Student: The target is a MADF domain-containing protein from Obtectomera.

Target sequence: MDKEDSIRLIQLYGSFKMLWDSKDPDHLNKSKREDCWRKISKEMKLPIPELKKKLDSLTGSYRREKSKQRKSNITGSGKDSFI

Starting nanobody, numbered sequentially: QVKLQQSGGGLVQPGGSLRLSCAASESIYLLLAMGWYRQAPGNQRELVATINVLGNTEYADSVKGRFTISRDNAKNTVYLQMNNLEPGDTAVYYCNLKVLESLADYYEYWGQGTQVTVSS

Structure prediction before any mutation:
């Protein structure tokens, strides 16, 4: 999946607010969540497990970058022995 | 770290207009949504308007037909055009970005706040 396809996936996922916004009334509705994933899968022409794995990969890189920034801001004696 | 810089608030007479701006310090690959919230003294912060990266918008009922949210992707900027302002619109306005953290979760980033005062 190239960068343009990855951008498209994020845009489609973002358009289904119920998938990511805990304040959405349908957020916990498993049937409606599966309907959203089927629509994304149809548009991307890829299996749902592959799409979820790709999103996890994209967010994992971002999460590691944020974690590095927090650690670089920490100053302390006892905690440095592990992190 | 993403920083949000707001501008465009102030004092205006009832019936007047203001345009709020919120510029992000960098382009955000995992952006889900942008929005405007407001908080008057003694009240909870409330949603005013949102726009997703596909251009779909949502508005609070109290501002529909008077406020318009828009974005400029090239400038990493979201706008709120506020028309026919009423004293009840007086509040501090905050811009907000939601950025994907994991499936079913997100980070939030908030601007510094911009005072809007509607008074004669």
């Amino acid at each position: 999946m190239d960068k343009e396809d990855s951008i498209r996936l994020i845009q489609l996922y973002g358009s289904f607010k119920m998938l990511w916004d805990s304040k959405d009334p349908d957020h916990l509705n498993k049937s409606k969540r599966e309907d959203c994933w089927r629509k994304i899968s149809k548009e991307m022409k890829l299996p749902i497990p592959e799409l979820k794995k790709k999103l996890d990969s994209l967010t994992g890189s971002y999460r590691r970058e944020k974690s590095k920034q927090r650690k670089s801001n920490i100053t302390g004696s006892g905690k440095d022995s592990f992190i | 770290q993403v920083k949000l810089q707001q501008s465009g608030g102030g004092l205006v007479q009832p019936g007047g207009s203001l345009r709020l701006s919120c510029a992000a310090s960098e382009s955000i690959y995992l952006l889900l949504a942008m929005g405007w919230y407001r908080q008057a003294p003694g009240n909870q912060r409330e949603l005013v308007a949102t726009i997703n990266v596909l251009g779909n918008t949502e508005y609070a009922d109290s501002v529909k037909g008077r406020f318009t949210i828009s974005r400029d992707n090239a400038k990493n900027t979201v706008y709120l055009q506020m028309n026919n302002l009423e004293p009840g619109d007086t509040a501090v306005y905050y811009c907000n970005l939601k950025v994907l953290e994991s499936l079913a979760d997100y980070y939030e980033y908030w601007g510094q706040g911009t005072q809007v005062t509607v008074s004669s």

Tutor: All structures and binding effects here are computed estimates, and none has been tested by experiment.

Student: What happens when the binder takes p.Glu58Tyr and p.Leu103Tyr?

Tutor: Predicted affinity decreases. Binder position 58 loses its salt bridge to target Lys17. Tyr103 keeps most of leucine's packing and adds backbone hydrogen bonds to target Tyr13 and Asp56, but the pose shifts and other contacts drop away. Either mutation could be responsible.

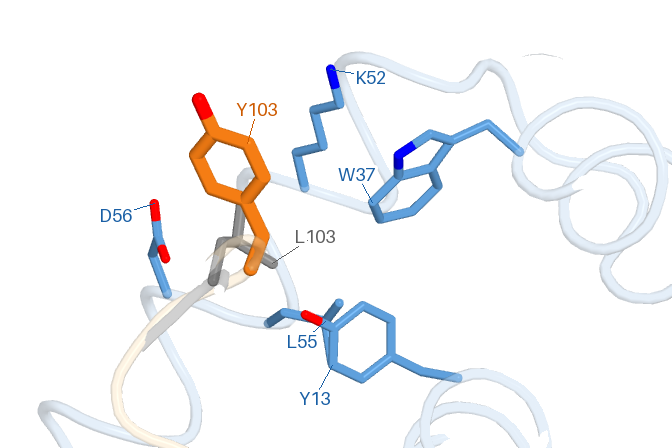
Binder mutation p.Leu103Tyr with target Tyr13, Trp37, Lys52, Leu55 and Asp56, showing the old side chain gray, the new orange and the target's residues blue. Each close-up shows one of several predicted models, with close polar atoms joined by dashes; the text follows the consensus of the predictions, so the two can differ.

Student: What about p.Ser102Pro, in CDR3?

Tutor: It is predicted to be severely damaging. Serine only grazes target Thr59 and Arg63, yet with proline no reliable binding pose emerges. Proline may restrict the backbone in a way this part of the loop cannot accommodate.

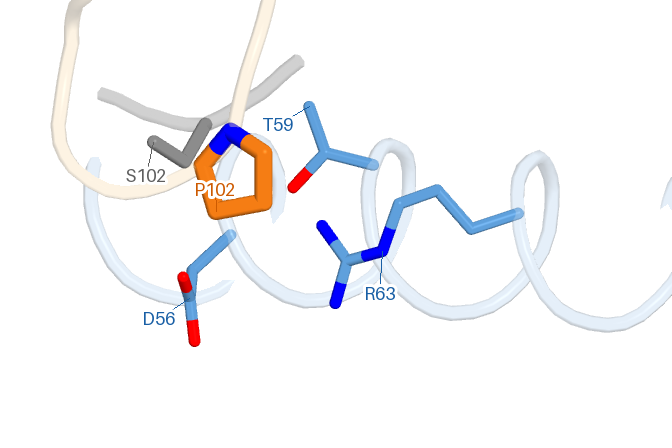
Mutation p.Ser102Pro with target Asp56, Thr59 and Arg63.

Student: And p.Tyr107Glu?

Tutor: It is predicted to be neutral. Packing against target Tyr62 and Lys66 gives way to a salt bridge with Lys66, while binder Tyr109 loses its hydrogen bond to Tyr62. The gain and losses may cancel.

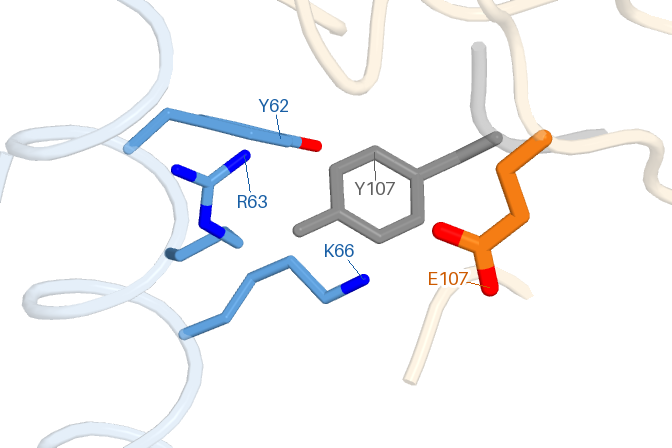
Mutation p.Tyr107Glu with target Tyr62, Arg63 and Lys66.

Student: How does p.Ser102Arg fare?

Tutor: This variant is predicted to bind more tightly and becomes the parent sequence. Arginine packs against target Arg63, which serine scarcely reached. Both are positive, but arginines can stack, and the added contact plausibly outweighs the repulsion.

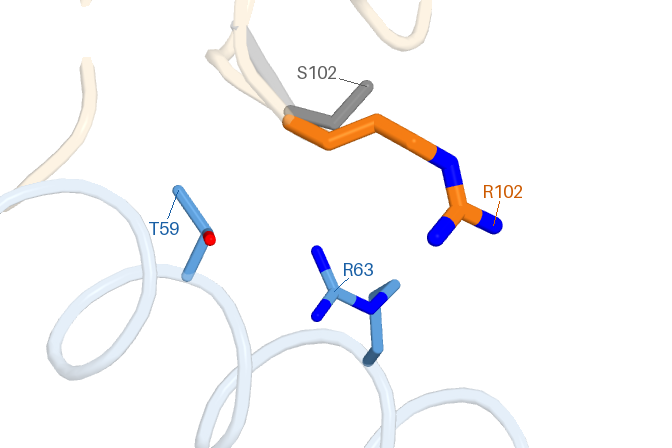
Mutation p.Ser102Arg with target Thr59 and Arg63.

Student: What do p.Leu54Asn and p.Lys98Glu do together?

Tutor: They come out far behind in the prediction. In the parent sequence, Leu54 in CDR2 rests on target Gln11 and Ser15, and Lys98 in CDR3 on target Trp20. The variant has no dependable pose. Shorter polar replacements might spoil either contact, and reversing the charge beside an aromatic ring could also hurt.

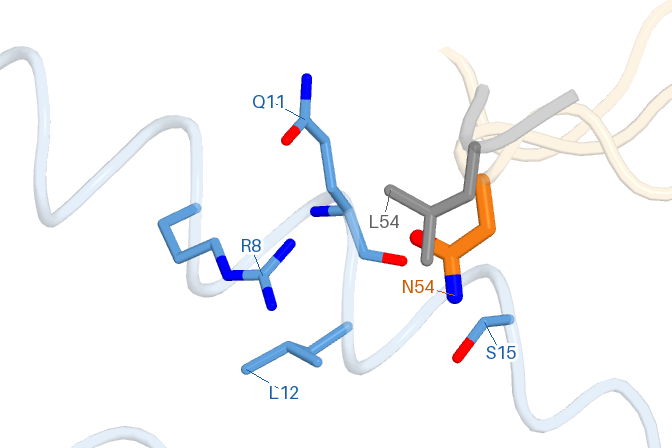
Mutation p.Leu54Asn near target Gln11 and Ser15, with the variant overlaid on the earlier design's pose.

Student: What about p.Ala104Gly?

Tutor: It is predicted to be tolerated, with no real gain. Both residues hydrogen bond to target Tyr13 through the backbone, so the methyl group seems dispensable.

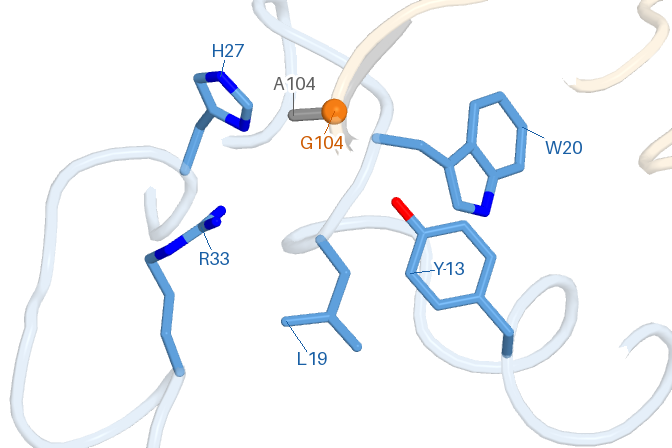
Mutation p.Ala104Gly with target Tyr13, Leu19 and Trp20.

Student: Suppose p.Ala104Gly comes with p.Ala33Leu and p.Leu103Ile?

Tutor: Predicted affinity increases, and all three enter the parent sequence. Leu33 in CDR1 offers target Trp20 more nonpolar surface than alanine did. Ile103 still packs against target Trp37, Lys52 and Leu55, though no longer Tyr13, and Gly104 keeps the backbone bond. Better coverage of Trp20 is a plausible cause, but this variant cannot separate the contributions.

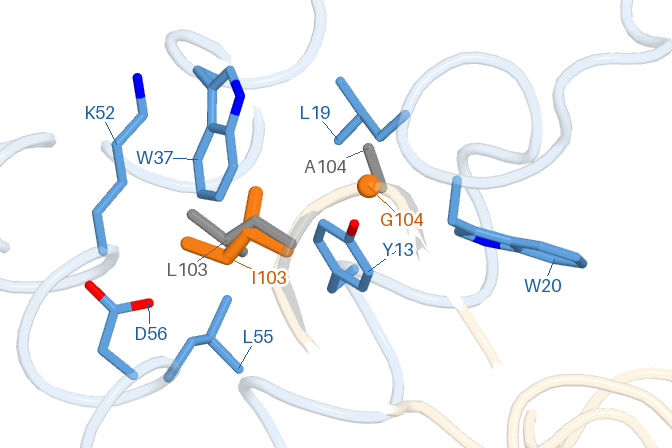
Mutations p.Leu103Ile and p.Ala104Gly with target Tyr13, Trp37, Lys52 and Leu55.

Student: How about p.Leu100Glu with p.Tyr107Gln?

Tutor: The pair is predicted to be strongly deleterious, leaving no trustworthy pose. Binder Leu100 had packed against target Tyr13 and Thr59, and binder Tyr107 against Tyr62 and Lys66. Since position 107 tolerated glutamate, I suspect the charge at the hydrophobic position 100, although that mutation is not isolated.

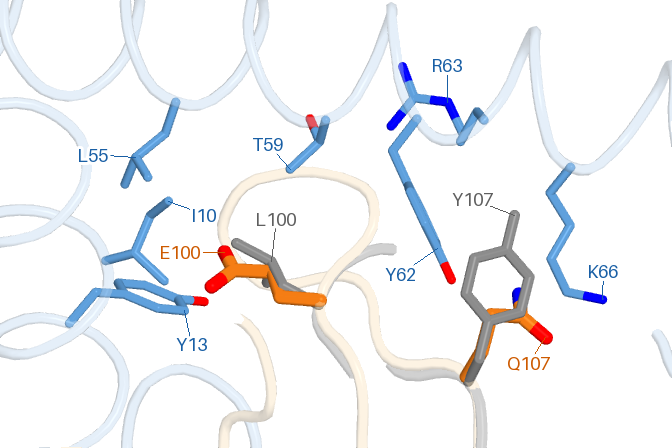
Mutations p.Leu100Glu and p.Tyr107Gln near target Tyr13, Thr59, Tyr62 and Lys66, with the variant overlaid on the earlier design's pose.

Student: And p.Leu54Gln with p.Glu101Tyr?

Tutor: They come out level in the prediction. Tyr101 keeps the backbone hydrogen bond to target Arg63 and adds packing there, while Gln54 only brushes target Gln11, where leucine packed. The pose shifts, and binder Tyr29 loses target Ile7 and Leu58, perhaps offsetting the new contact.

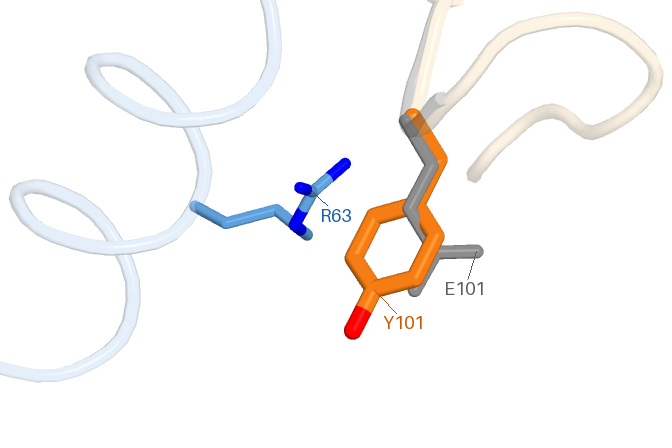
Mutation p.Glu101Tyr with target Arg63.

Student: What follows from p.Tyr29Phe and p.Val53Gly?

Tutor: The combination is predicted to be advantageous, so both join the parent sequence. Phe29 meets the same target residues as tyrosine, Ile7, Ile10 and Leu58, a nonpolar patch that may suit a ring without a hydroxyl. Gly53 exchanges valine's packing on target Gln11 for a backbone hydrogen bond, and binder Leu33 now reaches target Lys17. Either mutation, or both, could supply the gain.

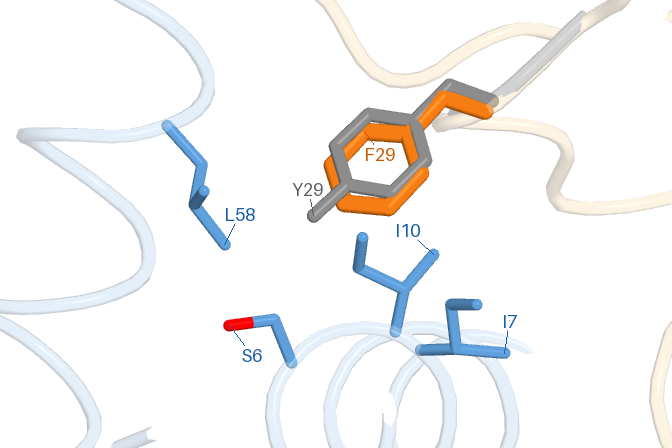
Mutation p.Tyr29Phe with target Ser6, Ile7, Ile10 and Leu58.

Student: Does p.Glu108Asp matter?

Tutor: Predicted affinity is essentially unchanged. Glutamate hardly meets target Thr75, and the shorter aspartate has no lasting contact, so little seems to be at stake.

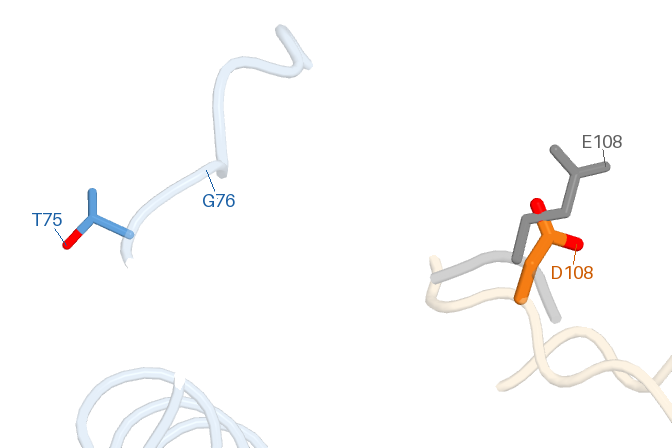
Mutation p.Glu108Asp with target Thr75 and Gly76.

Student: What if p.Ile103Leu restores the original residue?

Tutor: The reversal is predicted to be neutral. Leucine regains target Tyr13 and, like isoleucine, packs against Trp37, Lys52 and Leu55. Either shape appears to fit, which hints that the earlier triple mutation owed little to isoleucine. The parent sequence keeps Ile103.

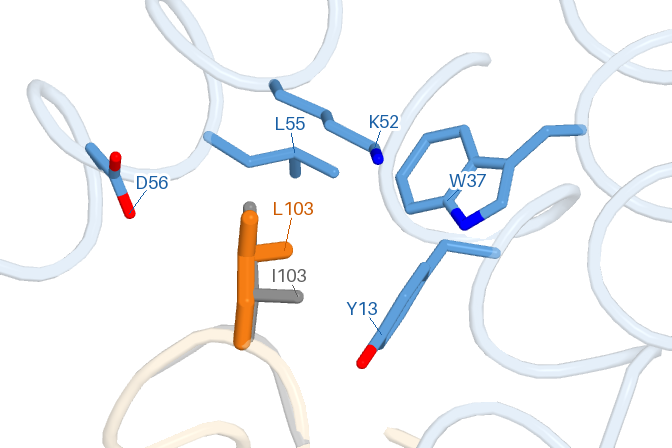
Mutation p.Ile103Leu with target Tyr13, Trp37, Lys52 and Leu55.

Student: What about p.Leu54Tyr, p.Gly104Arg and p.Glu108Asp together?

Tutor: This variant is predicted to bind more weakly. Tyr54 extends its packing from target Gln11 to Leu12 and Ser15, and Asp108 again lacks a stable partner. Arg104 loses the backbone bond to target Tyr13 and presses against the like-charged target Arg33. Binder Phe29, Leu32 and Leu33 each lose a contact too, though Phe29 gains target Ser6. Arg104 is a reasonable suspect, but Tyr54 may share the blame.

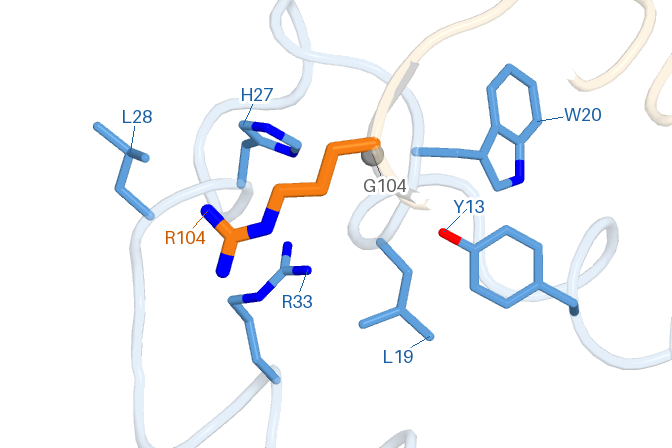
Mutation p.Gly104Arg with target Tyr13, Trp20 and Arg33.

Student: And p.Ile103Pro, p.Tyr106His and p.Tyr107Glu?

Tutor: Together they are predicted to be tolerated, without improving on the parent sequence. Pro103 trades target Trp37 and Lys52 for Asp56 and Thr59, keeping Leu55. His106 preserves tyrosine's packing on target Trp20 and adds a hydrogen bond to its backbone. Glu107 swaps packing for the salt bridge to target Lys66. These exchanges may balance out.

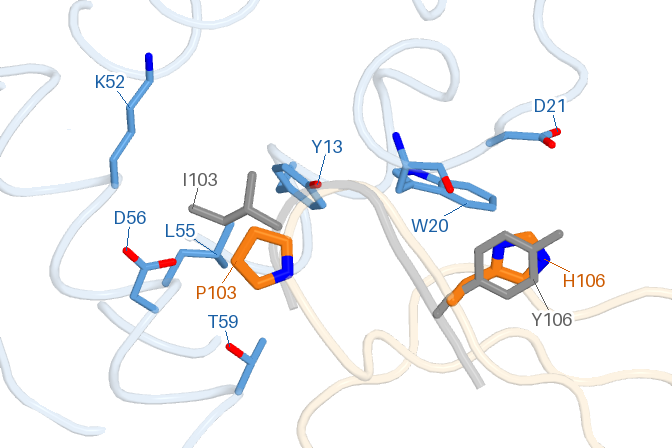
Mutations p.Ile103Pro and p.Tyr106His with target Trp20, Leu55, Asp56 and Thr59.

Student: What does p.Glu26Asp do in CDR1?

Tutor: It makes no appreciable difference in the prediction. Neither residue keeps a contact with the target, which probably explains why.

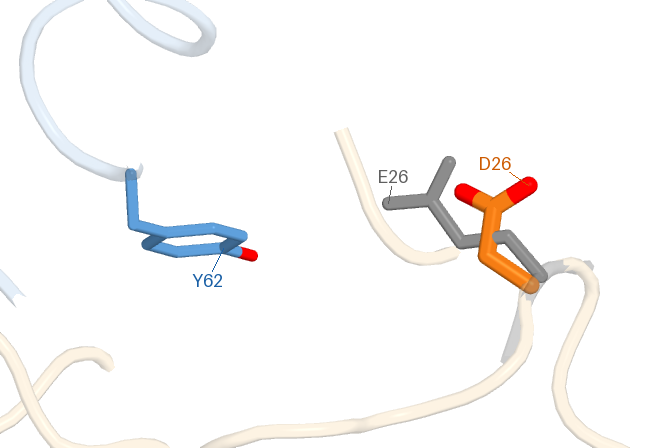
Mutation p.Glu26Asp with target Tyr62.

Student: How does p.Tyr107Glu fare alone in the current parent sequence?

Tutor: Again it is predicted to be neutral. Glutamate replaces the ring's packing with a salt bridge to target Lys66 and a hydrogen bond to Tyr62. Binder Tyr109 switches its hydrogen bond from Lys66 to Tyr62, and binder Ile103 loses target Trp37. This site seems to accept either chemistry, and Tyr107 stays.

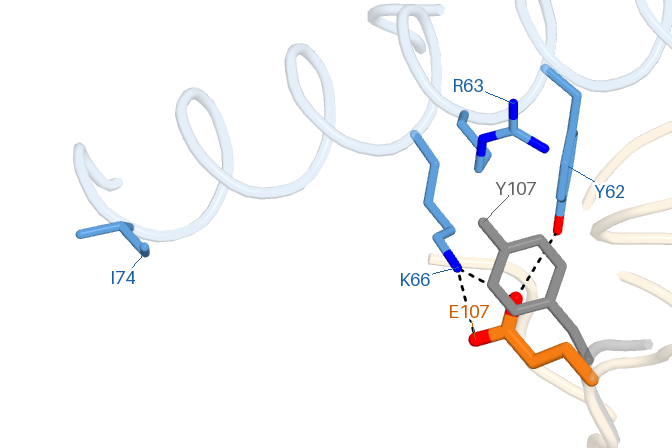
Mutation p.Tyr107Glu with target Tyr62, Arg63 and Lys66.

Student: And p.Tyr106Asp?

Tutor: Predicted affinity decreases sharply. Tyrosine packed against target Trp20, whereas aspartate only skims Trp20 and Asp21. The pose shifts, and binder Arg102 and Tyr107 lose their packing. As histidine was tolerated in combination, a ring here may anchor the loop, while a small acid offers little surface and could repel Asp21.

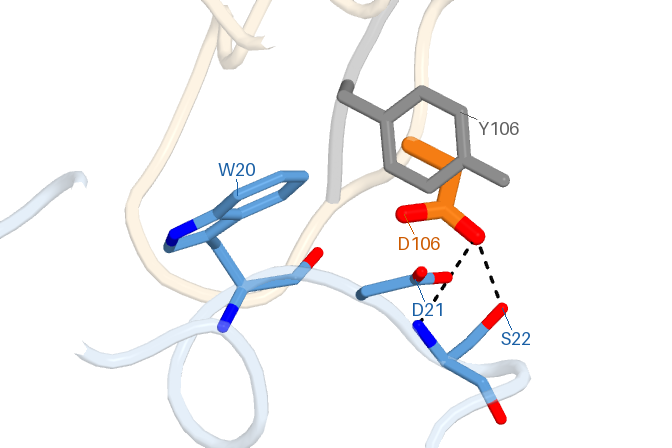
Mutation p.Tyr106Asp near target Trp20, Asp21 and Ser22, with the old binder overlaid on the new pose.

Student: Which design is best overall?

Tutor: The one carrying p.Tyr29Phe, p.Ala33Leu, p.Val53Gly, p.Ser102Arg, p.Leu103Ile and p.Ala104Gly. It is predicted to bind far more tightly than the starting nanobody, with a confidently modeled interface.

Final sequence: QVKLQQSGGGLVQPGGSLRLSCAASESIFLLLLMGWYRQAPGNQRELVATINGLGNTEYADSVKGRFTISRDNAKNTVYLQMNNLEPGDTAVYYCNLKVLERIGDYYEYWGQGTQVTVSS

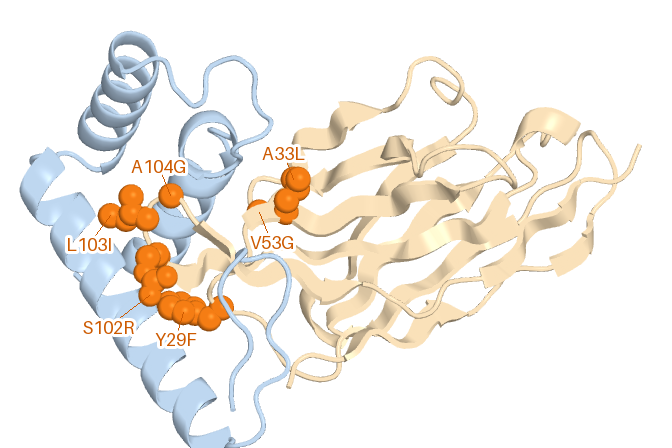
The final complex, with the target pale blue, the binder pale orange and side chains that differ from the start as orange spheres.

Student: What does this target want from a binder?

Tutor: The predictions favor nonpolar and aromatic packing against its helices. Binder Phe29 and Leu30 cover the patch around target Ile10, Leu100 meets Tyr13 and Thr59, and leucine or isoleucine at 103 fits against Trp37, Lys52 and Leu55. Target Trp20 is surrounded by binder Leu32, Leu33, Lys98 and a ring at 106.

Among polar features, the favored design keeps the salt bridge from binder Glu58 to target Lys17, small residues at 53 and 104 with backbone bonds to target Gln11 and Tyr13, and arginine at 102 against target Arg63. Binder position 107 accepts tyrosine or glutamate beside target Lys66, while 26 and 108 seem indifferent to a shorter acid.

The predictions argue most clearly against proline at 102 and aspartate at 106. With less certainty, because they appear only in combinations, they also discourage glutamate at 98 or 100, asparagine or tyrosine at 54, tyrosine at 58 or 103, and arginine at 104.